Designing a minibinder against crystal protein ET79

The target was crystal protein ET79 from an unclassified Kitasatospora, and the sequence used may represent one domain of it.

Target sequence: MQKIRTLAASAIACGALVLTAAPAQARPAAVPVAAAAVPVTAAAAVPAADEAARSTWVTVFNKTTKPLALAGNRLLHGCWMDNRTPQSWVNSRGAVMFASESCGFMTGTEGEVTYNINEGGQVHLTWNNPYSGANSYTCTVPSGYSCVYSGGSGNSAQVTFTFTKD

The starting binder was a two-helix miniprotein of 71 residues: NDDDEAEFFENMLQELKKFMREMEEEMEKEKKKADSKEEEEEEEEEEEEFNEQYQFLIKWFKDQMKEREKQ

Here is the predicted structure of the unmutated complex.
């Protein structure tokens, strides 16, 4: 029983030999976001704040050996940036990035993402870059894991959540 | 302004590089712990997947910075 070798060999044997095909479909689609800068014709104009009044780039570093599957996402305020919505999968020892921005009348951007951890448990993270007030973040994980965040100040914010196994 | 956006992406790239280095170090330690041929093959497959992800992400960020320089 302490010989997990057979189970590990089973994983590589891939009774699911097809499992190698699955990574291709999940992984590549998740990452590249062409931030094609749309030239702002508004250069014509009136002094305004920066492009979006508030934006939040979220980076998730998964330092564990457990992949994460997107279970849900929601914006309470703002819009997802074009081509920067949450990916459906975060590889073990992998990273993903997504971003939201204010859109609409005098609002910030606020959202949440939930991942299922392979073999059980969930990561739930939130961000709020309000039109008025300080930015705030949370990351909730099951016992046996840790999650910390760093960065995330300013109207154009970048926050990094780092998910680790205790 | 354009300089602020370029600095923003450069900072994100540096964070990614640091993260990927840390993961490489951890995988190297696991590789040294492998005590059977099956475990060695599993670690080698994991390393290949990681290296593919690493090259893709680094190239993506470098392309983003090059697009900024053209503007």

The site lay on the target's strands, including Trp57, Phe61, Arg93 to Met97, Gln158 and Thr160, and on loops carrying Lys63, Arg84, Gln87 and Asn91. All structures and outcomes here were model predictions, untested by experiment. Each trial mutated the template, meaning the best binder so far, and was compared with it. Mutations were discarded unless stated otherwise.

The first trial combined M12K, L16I and M23Y, and the predicted change in binding was a large decrease. The variant had no reliable pose. In the template's first helix, Met12 had rested on target Trp57, Met97 and Gln158, Met23 had lain against target Lys63 and Arg93, and Leu16 had been peripheral. A charged lysine plausibly suited that largely nonpolar patch poorly, although it was not tested alone.

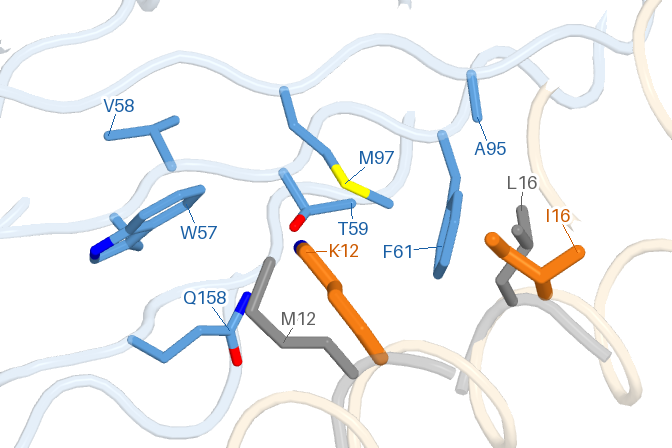
M12K and L16I near target Trp57, Phe61 and Met97, overlaid on the template's pose, with old side chains gray, new ones orange and target residues blue. These views use one predicted model apiece and draw its polar contacts as dashes; some don't hold up in repeat predictions, and the text doesn't count them.

In simulations of the complex, the E52R, L57V, Q64E variant was predicted to bind less favorably than the template. None of these second-helix positions had held a steady contact. The binder shifted and its new Glu64 formed a salt bridge with target Arg84, so the contacts left the decline unexplained.

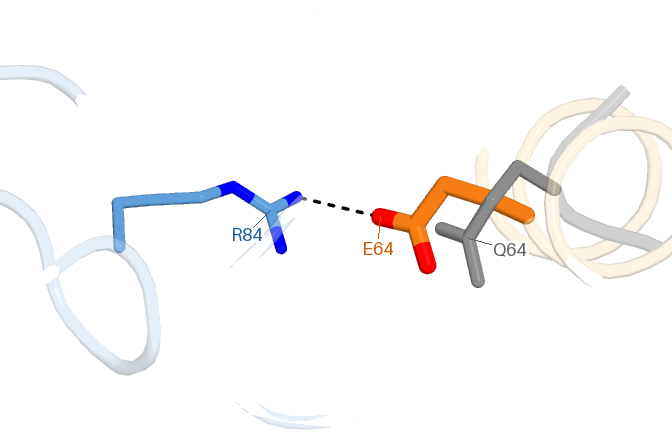
Q64E beside target Arg84, with the old binder overlaid on the new pose.

With L16Y, E26Y and Q64V, predicted affinity fell sharply. No placement was convincing. Binder Leu16 had only grazed target Phe61 and Ala95, Glu26 had grazed target Lys63 and Arg93, and Gln64 had been free. Bulky tyrosines may have crowded the interface.

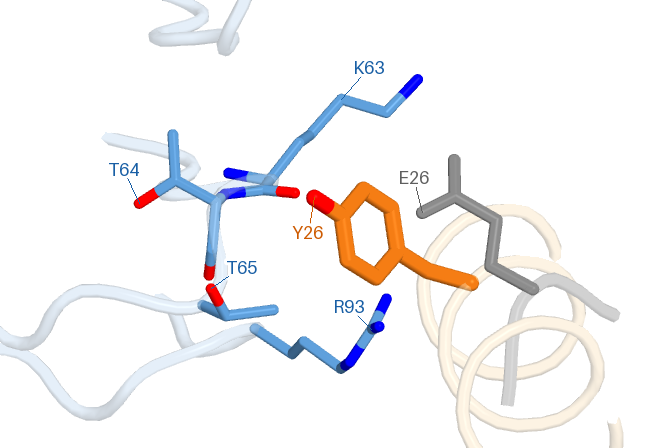
E26Y near target Lys63 and Arg93, overlaid on the template's pose.

Modelled binding by the E15R, E30Y, E45D variant trailed far behind the template's. Its position on the target became uncertain. Binder Glu15 had leaned on target Phe61 and hydrogen bonded to Thr160, while binder Glu30 had paired with target Arg93, a salt bridge that tyrosine could not make. Position 45 had no steady partner.

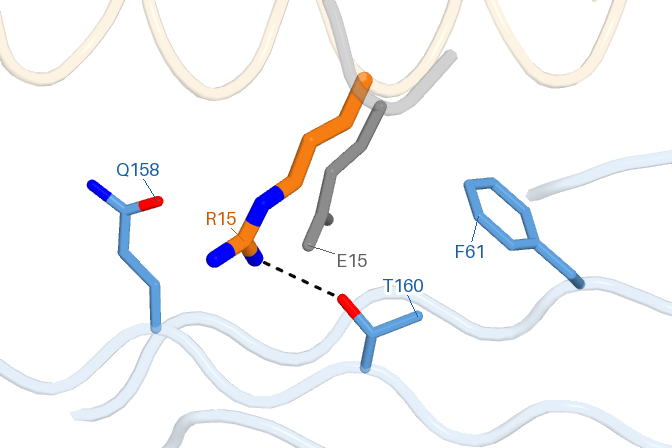
E15R with target Phe61, Gln158 and Thr160.

In the presence of F8M, M27F and W60M, computed binding appeared essentially unaffected. In a shifted pose, binder Met8 kept the phenylalanine's contacts with target Trp57 and Gln158 but missed Ala157. Binder Phe27 lay on target Arg93 as methionine had, and Met60 newly reached target Arg84 and Met97. These hydrophobic exchanges seemed tolerable together.

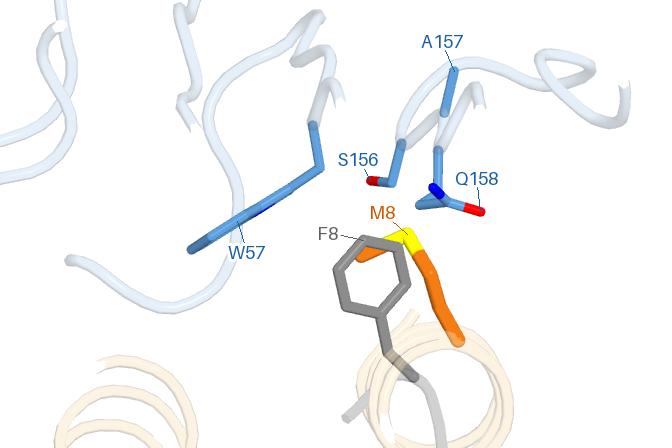
F8M with target Trp57, Ala157 and Gln158.

For F19L, E45N and F50L, the prediction was a large decrease in binding. The model found no dependable arrangement. Binder Phe19 had nestled among target Phe61 to Lys63 and Arg93 to Ala95, a broad surface that leucine probably covered less well. Binder Phe50 had merely brushed target Arg93, and Glu45 had been unengaged.

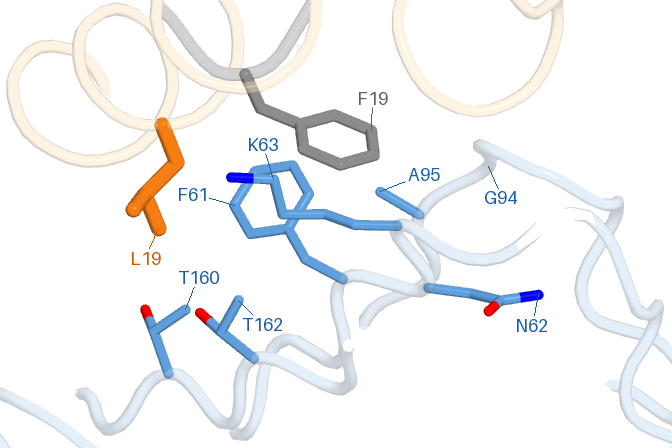
F19L with target Phe61, Lys63, Gly94 and Ala95.

The E15Q, F56K, W60M variant was predicted to bind less favorably than the template. The pose moved, with binder Gln15 retaining the glutamate's contacts and adding a hydrogen bond to target Gln158. Binder Met60 reached target Met97, while position 56 remained free. Added contacts evidently did not guarantee improvement, and they offered no explanation here.

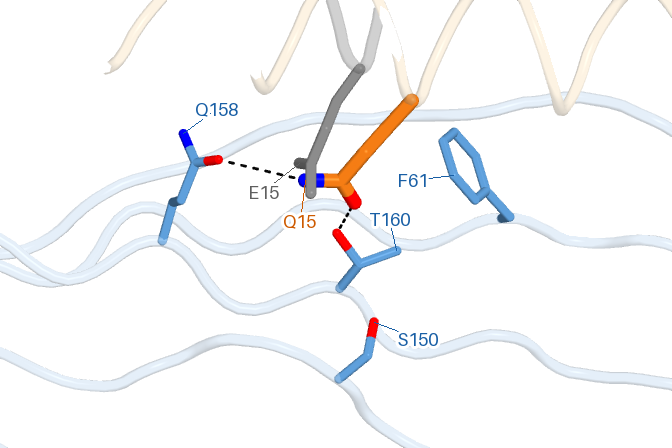
E15Q with target Phe61, Gln158 and Thr160.

With E26Q alone, predicted affinity dropped steeply. The binder no longer had a trustworthy pose, although its Glu26 had only skirted target Lys63 and Arg93. Negative charge near these basic residues may have mattered in this template, but such slight contact did not account for the size of the effect.

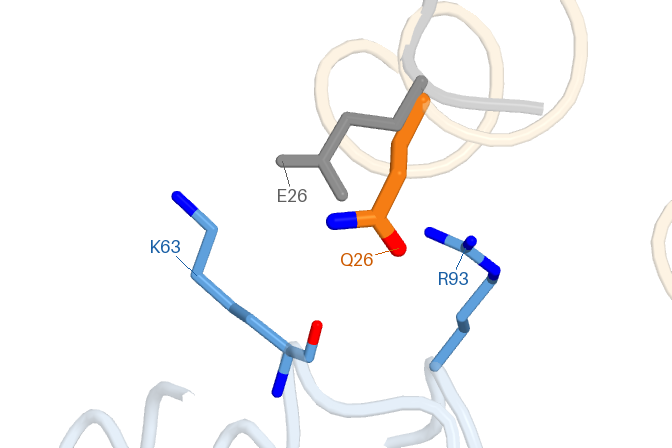
E26Q near target Lys63 and Arg93, overlaid on the template's pose.

Computed binding by the F19E, E42F, Q71A variant trailed that of the template. It could not be placed reliably. Binder positions 42 and 71 had lacked steady contacts, so suspicion fell on replacing the ring of Phe19 with a carboxylate, a poor partner for target Phe61 and Ala95.

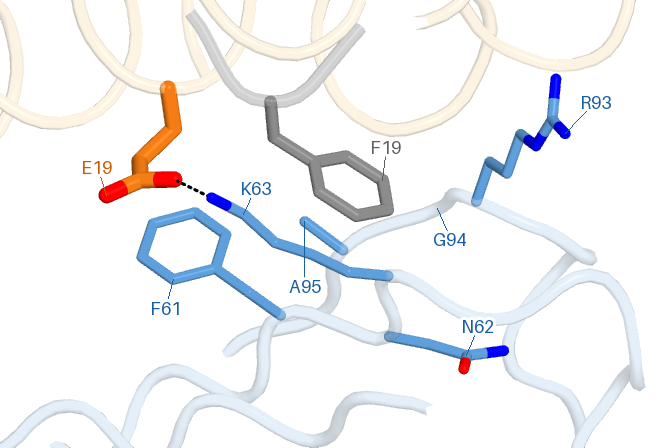
F19E with target Phe61, Lys63, Arg93 and Ala95.

Given W60Q, F61L and Q64E, binding appeared enhanced in the model, and this variant became the template. The pose shifted. Binder Glu64, at a previously idle position, lay against target Trp57 and formed a salt bridge with Arg84. Binder Gln60 lightly met the target's polar loop at Asn83, Arg84 and Gln87, where tryptophan had made no steady contact. Binder Leu61 kept the contact with target Met97, and Leu57 settled onto target Ala95 and Met97. Smaller side chains perhaps let the second helix seat better. Q64E had also been in an earlier losing variant, so its salt bridge was no guarantee.

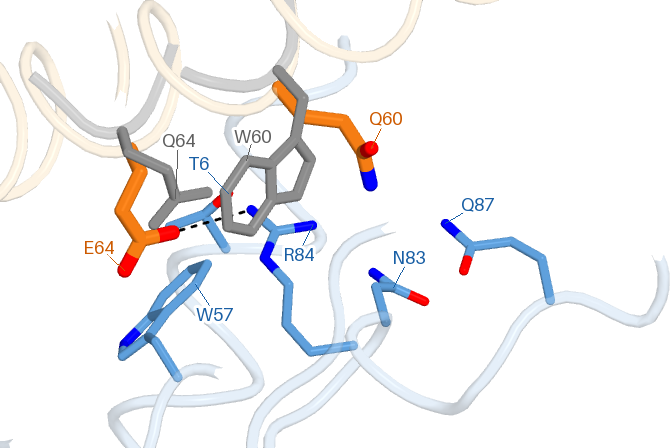
W60Q and Q64E near target Trp57, Asn83, Arg84 and Gln87, with the old binder overlaid on the new pose.

The predicted effect of E5N, F9Q and E46T was a large decrease in binding. No credible pose emerged. Binder Phe9 had lain on target Trp57, and binder Glu46 had hydrogen bonded to target Ser92 and paired with Arg93. Those losses may have outweighed any relief from removing binder Glu5, which had sat near the like charge of target Glu51.

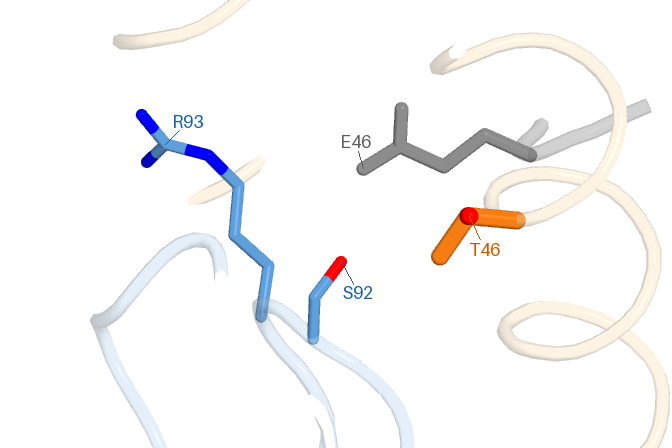
E46T with target Ser92 and Arg93.

In simulations, the F19W, E30D, L61A variant was predicted to bind far less favorably than the template. Its docking was uncertain. Tryptophan may have been too large for the space binder Phe19 occupied between target Phe61 and Ala95. The shorter binder Asp30 and Ala61 may also have struggled to reach target Arg93 and Met97, respectively.

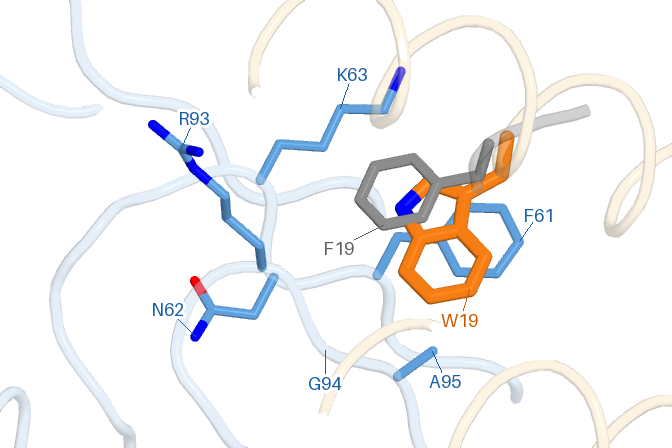
F19W with target Phe61, Lys63, Arg93 and Ala95.

With F8M, Q53E and R68V, predicted affinity stayed about where it was. Binder Met8 again held target Trp57 and Gln158 without Ala157. Binder Glu53 kept the glutamine's hydrogen bond to the target's Ala95 backbone and traded packing against Asn91 for a hydrogen bond, while position 68 stayed free. Binder Glu26 lost a salt bridge it had acquired with target Arg93, at no apparent net cost.

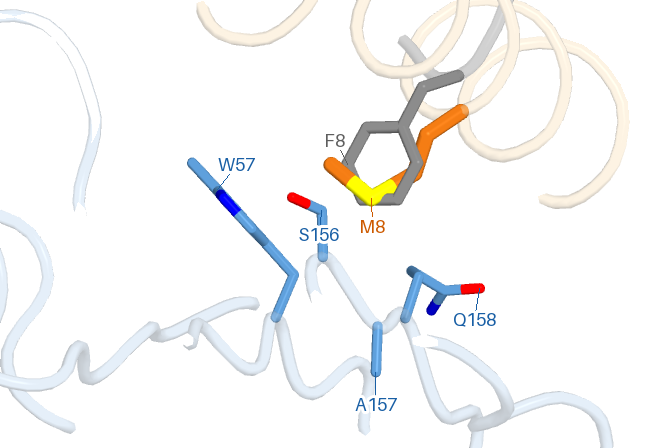
F8M beside target Trp57, Ser156, Ala157 and Gln158.

Modelled binding by the E22D, L61F, K70L variant fell far short of the template's. Binder Asp22, shorter than glutamate, lost the salt bridge to target Lys63. The restored binder Phe61 still touched target Met97, but the pose moved and binder Tyr54 left target Ala95. Position 70 remained unengaged. Either the shortened acid or the bulkier ring could have been responsible.

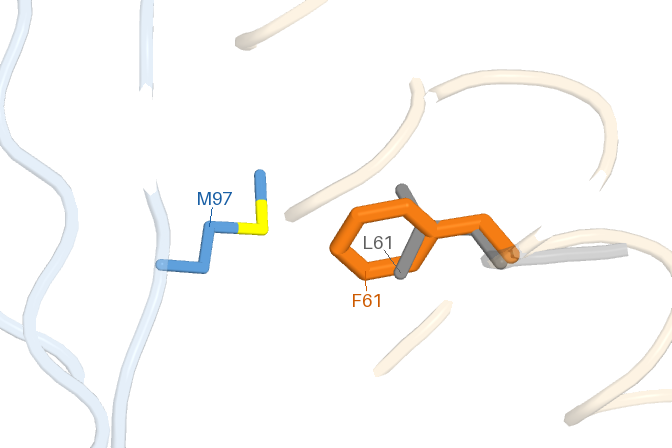
L61F beside target Met97, with the old binder overlaid on the new pose.

In the presence of L57V alone, predicted binding appeared enhanced, and the mutation joined the template. Binder Leu57 had covered target Ala95, Val96 and Met97, whereas valine met only Met97. Elsewhere, binder Met12 gained target Met97, Gln53 bonded to the target's Trp89 backbone, and Phe56 reached target Gln87, although Phe19 lost some packing and Glu22 its salt bridge. The smaller residue perhaps let its neighbors approach the target. Its earlier appearance in a losing variant suggested that the benefit depended on context.

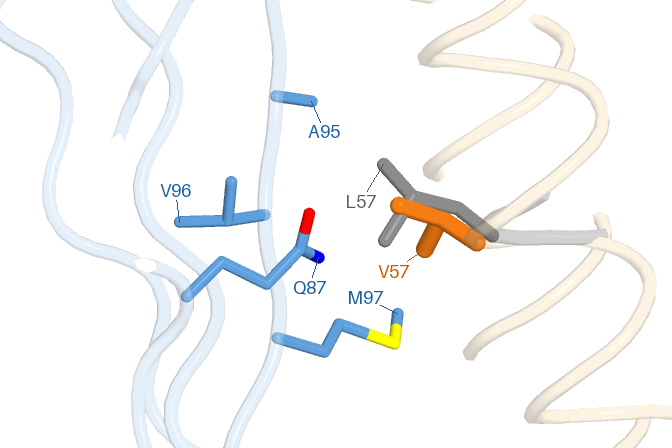
L57V near target Ala95, Val96 and Met97, with the old binder overlaid on the new pose.

For F19V, E26Q and E38Q, the computed change in binding was a large decrease. The pose became unreliable. Valine offered less surface than binder Phe19 to target Phe61 and Lys63, and Gln26 could not keep the glutamate's salt bridge to target Arg93. Position 38 had no steady partner.

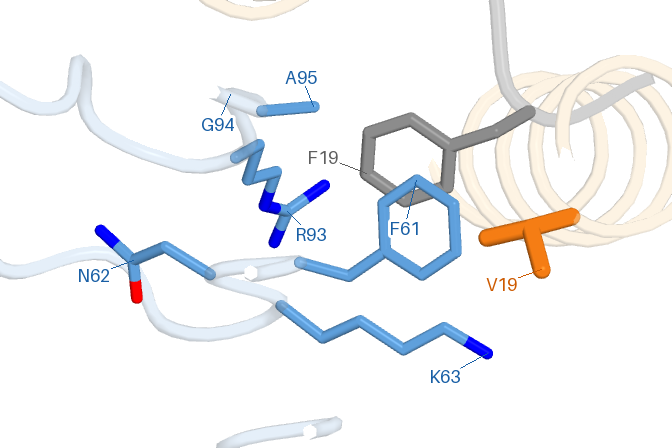
F19V with target Phe61, Lys63, Arg93 and Ala95.

The E46Q, V57G, E67K variant was predicted to bind about as favorably as the template. Binder Gln46 gave up already faint contacts with target Ser92 and Arg93, and position 67 stayed free. Binder Gly57 scarcely reached target Met97, suggesting that the valine's own packing was not essential.

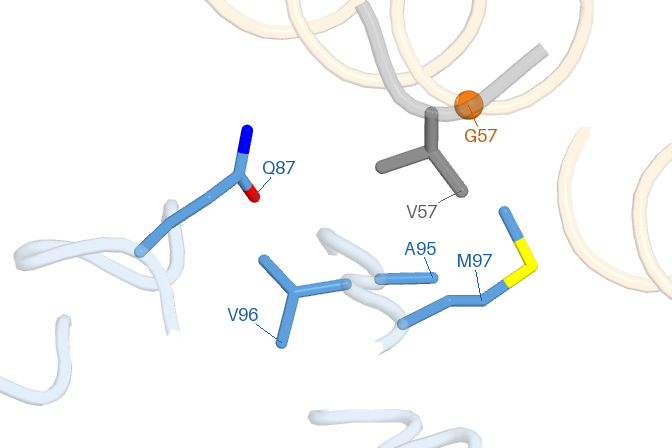
V57G with target Gln87, Ala95, Val96 and Met97.

With E26Q, E43L and F50N, predicted affinity rose, and all three mutations were kept. Binder Phe50 had rested on target Arg93, whereas Asn50 hydrogen bonded to target Asn91 and the Ser92 backbone, as an amide suited to a polar loop could. Binder Phe19 regained target Arg93 and Gly94 and also touched Ala95. Binder Gln26 lost the salt bridge to target Arg93, and position 43 remained free. Since E26Q alone had hurt the starting design, F50N was the likeliest contributor, but it was never isolated.

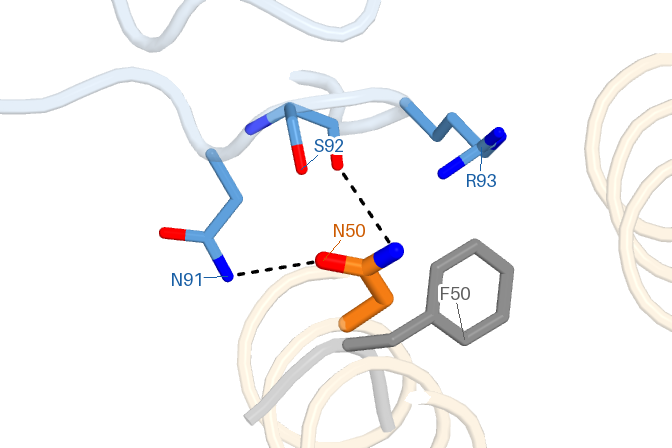
F50N with target Asn91, Ser92 and Arg93.

That variant was the best overall, with a confidently modelled interface and predicted binding far better than the starting design's. It carried E26Q, E43L, F50N, L57V, W60Q, F61L and Q64E.

Final sequence: NDDDEAEFFENMLQELKKFMREMEEQMEKEKKKADSKEEEEELEEEEEENNEQYQFVIKQLKDEMKEREKQ

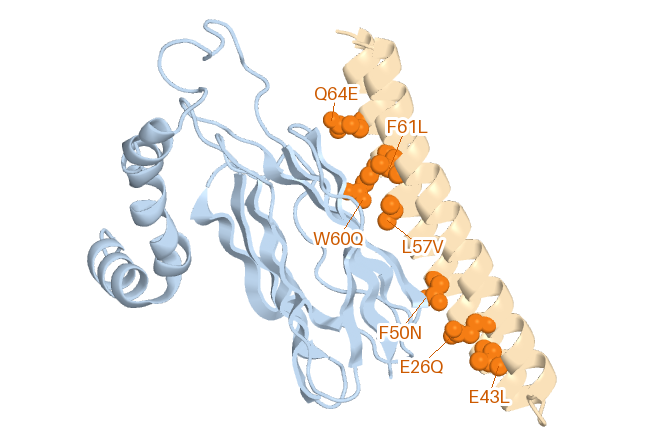
The final complex, with the target pale blue, the binder pale orange and side chains that differ from the start as orange spheres.

On the binder's first helix, the predictions favored hydrophobic residues at 8, 9 and 12 around target Trp57, with methionine tolerated at 8, and phenylalanine at 19 between target Phe61 and Ala95. They favored keeping binder Glu15 by target Thr160, Glu22 by target Lys63, and Met23, Met27 and Glu30 around target Arg93.

On the second helix, they favored modest hydrophobic residues at 57 and 61 against target Met97, amides at 50, 53 and 60 along the target's polar loops, and glutamates at 46 and 64 facing target Arg93 and Arg84, although the one at 46 seemed dispensable in one template. They argued against replacing binder Phe19, shortening the acids at 22 and 30, or putting polar residues at 9 and 12. Most of this evidence came from combined mutations, and binder position 26 showed how much an outcome could depend on the rest of the design.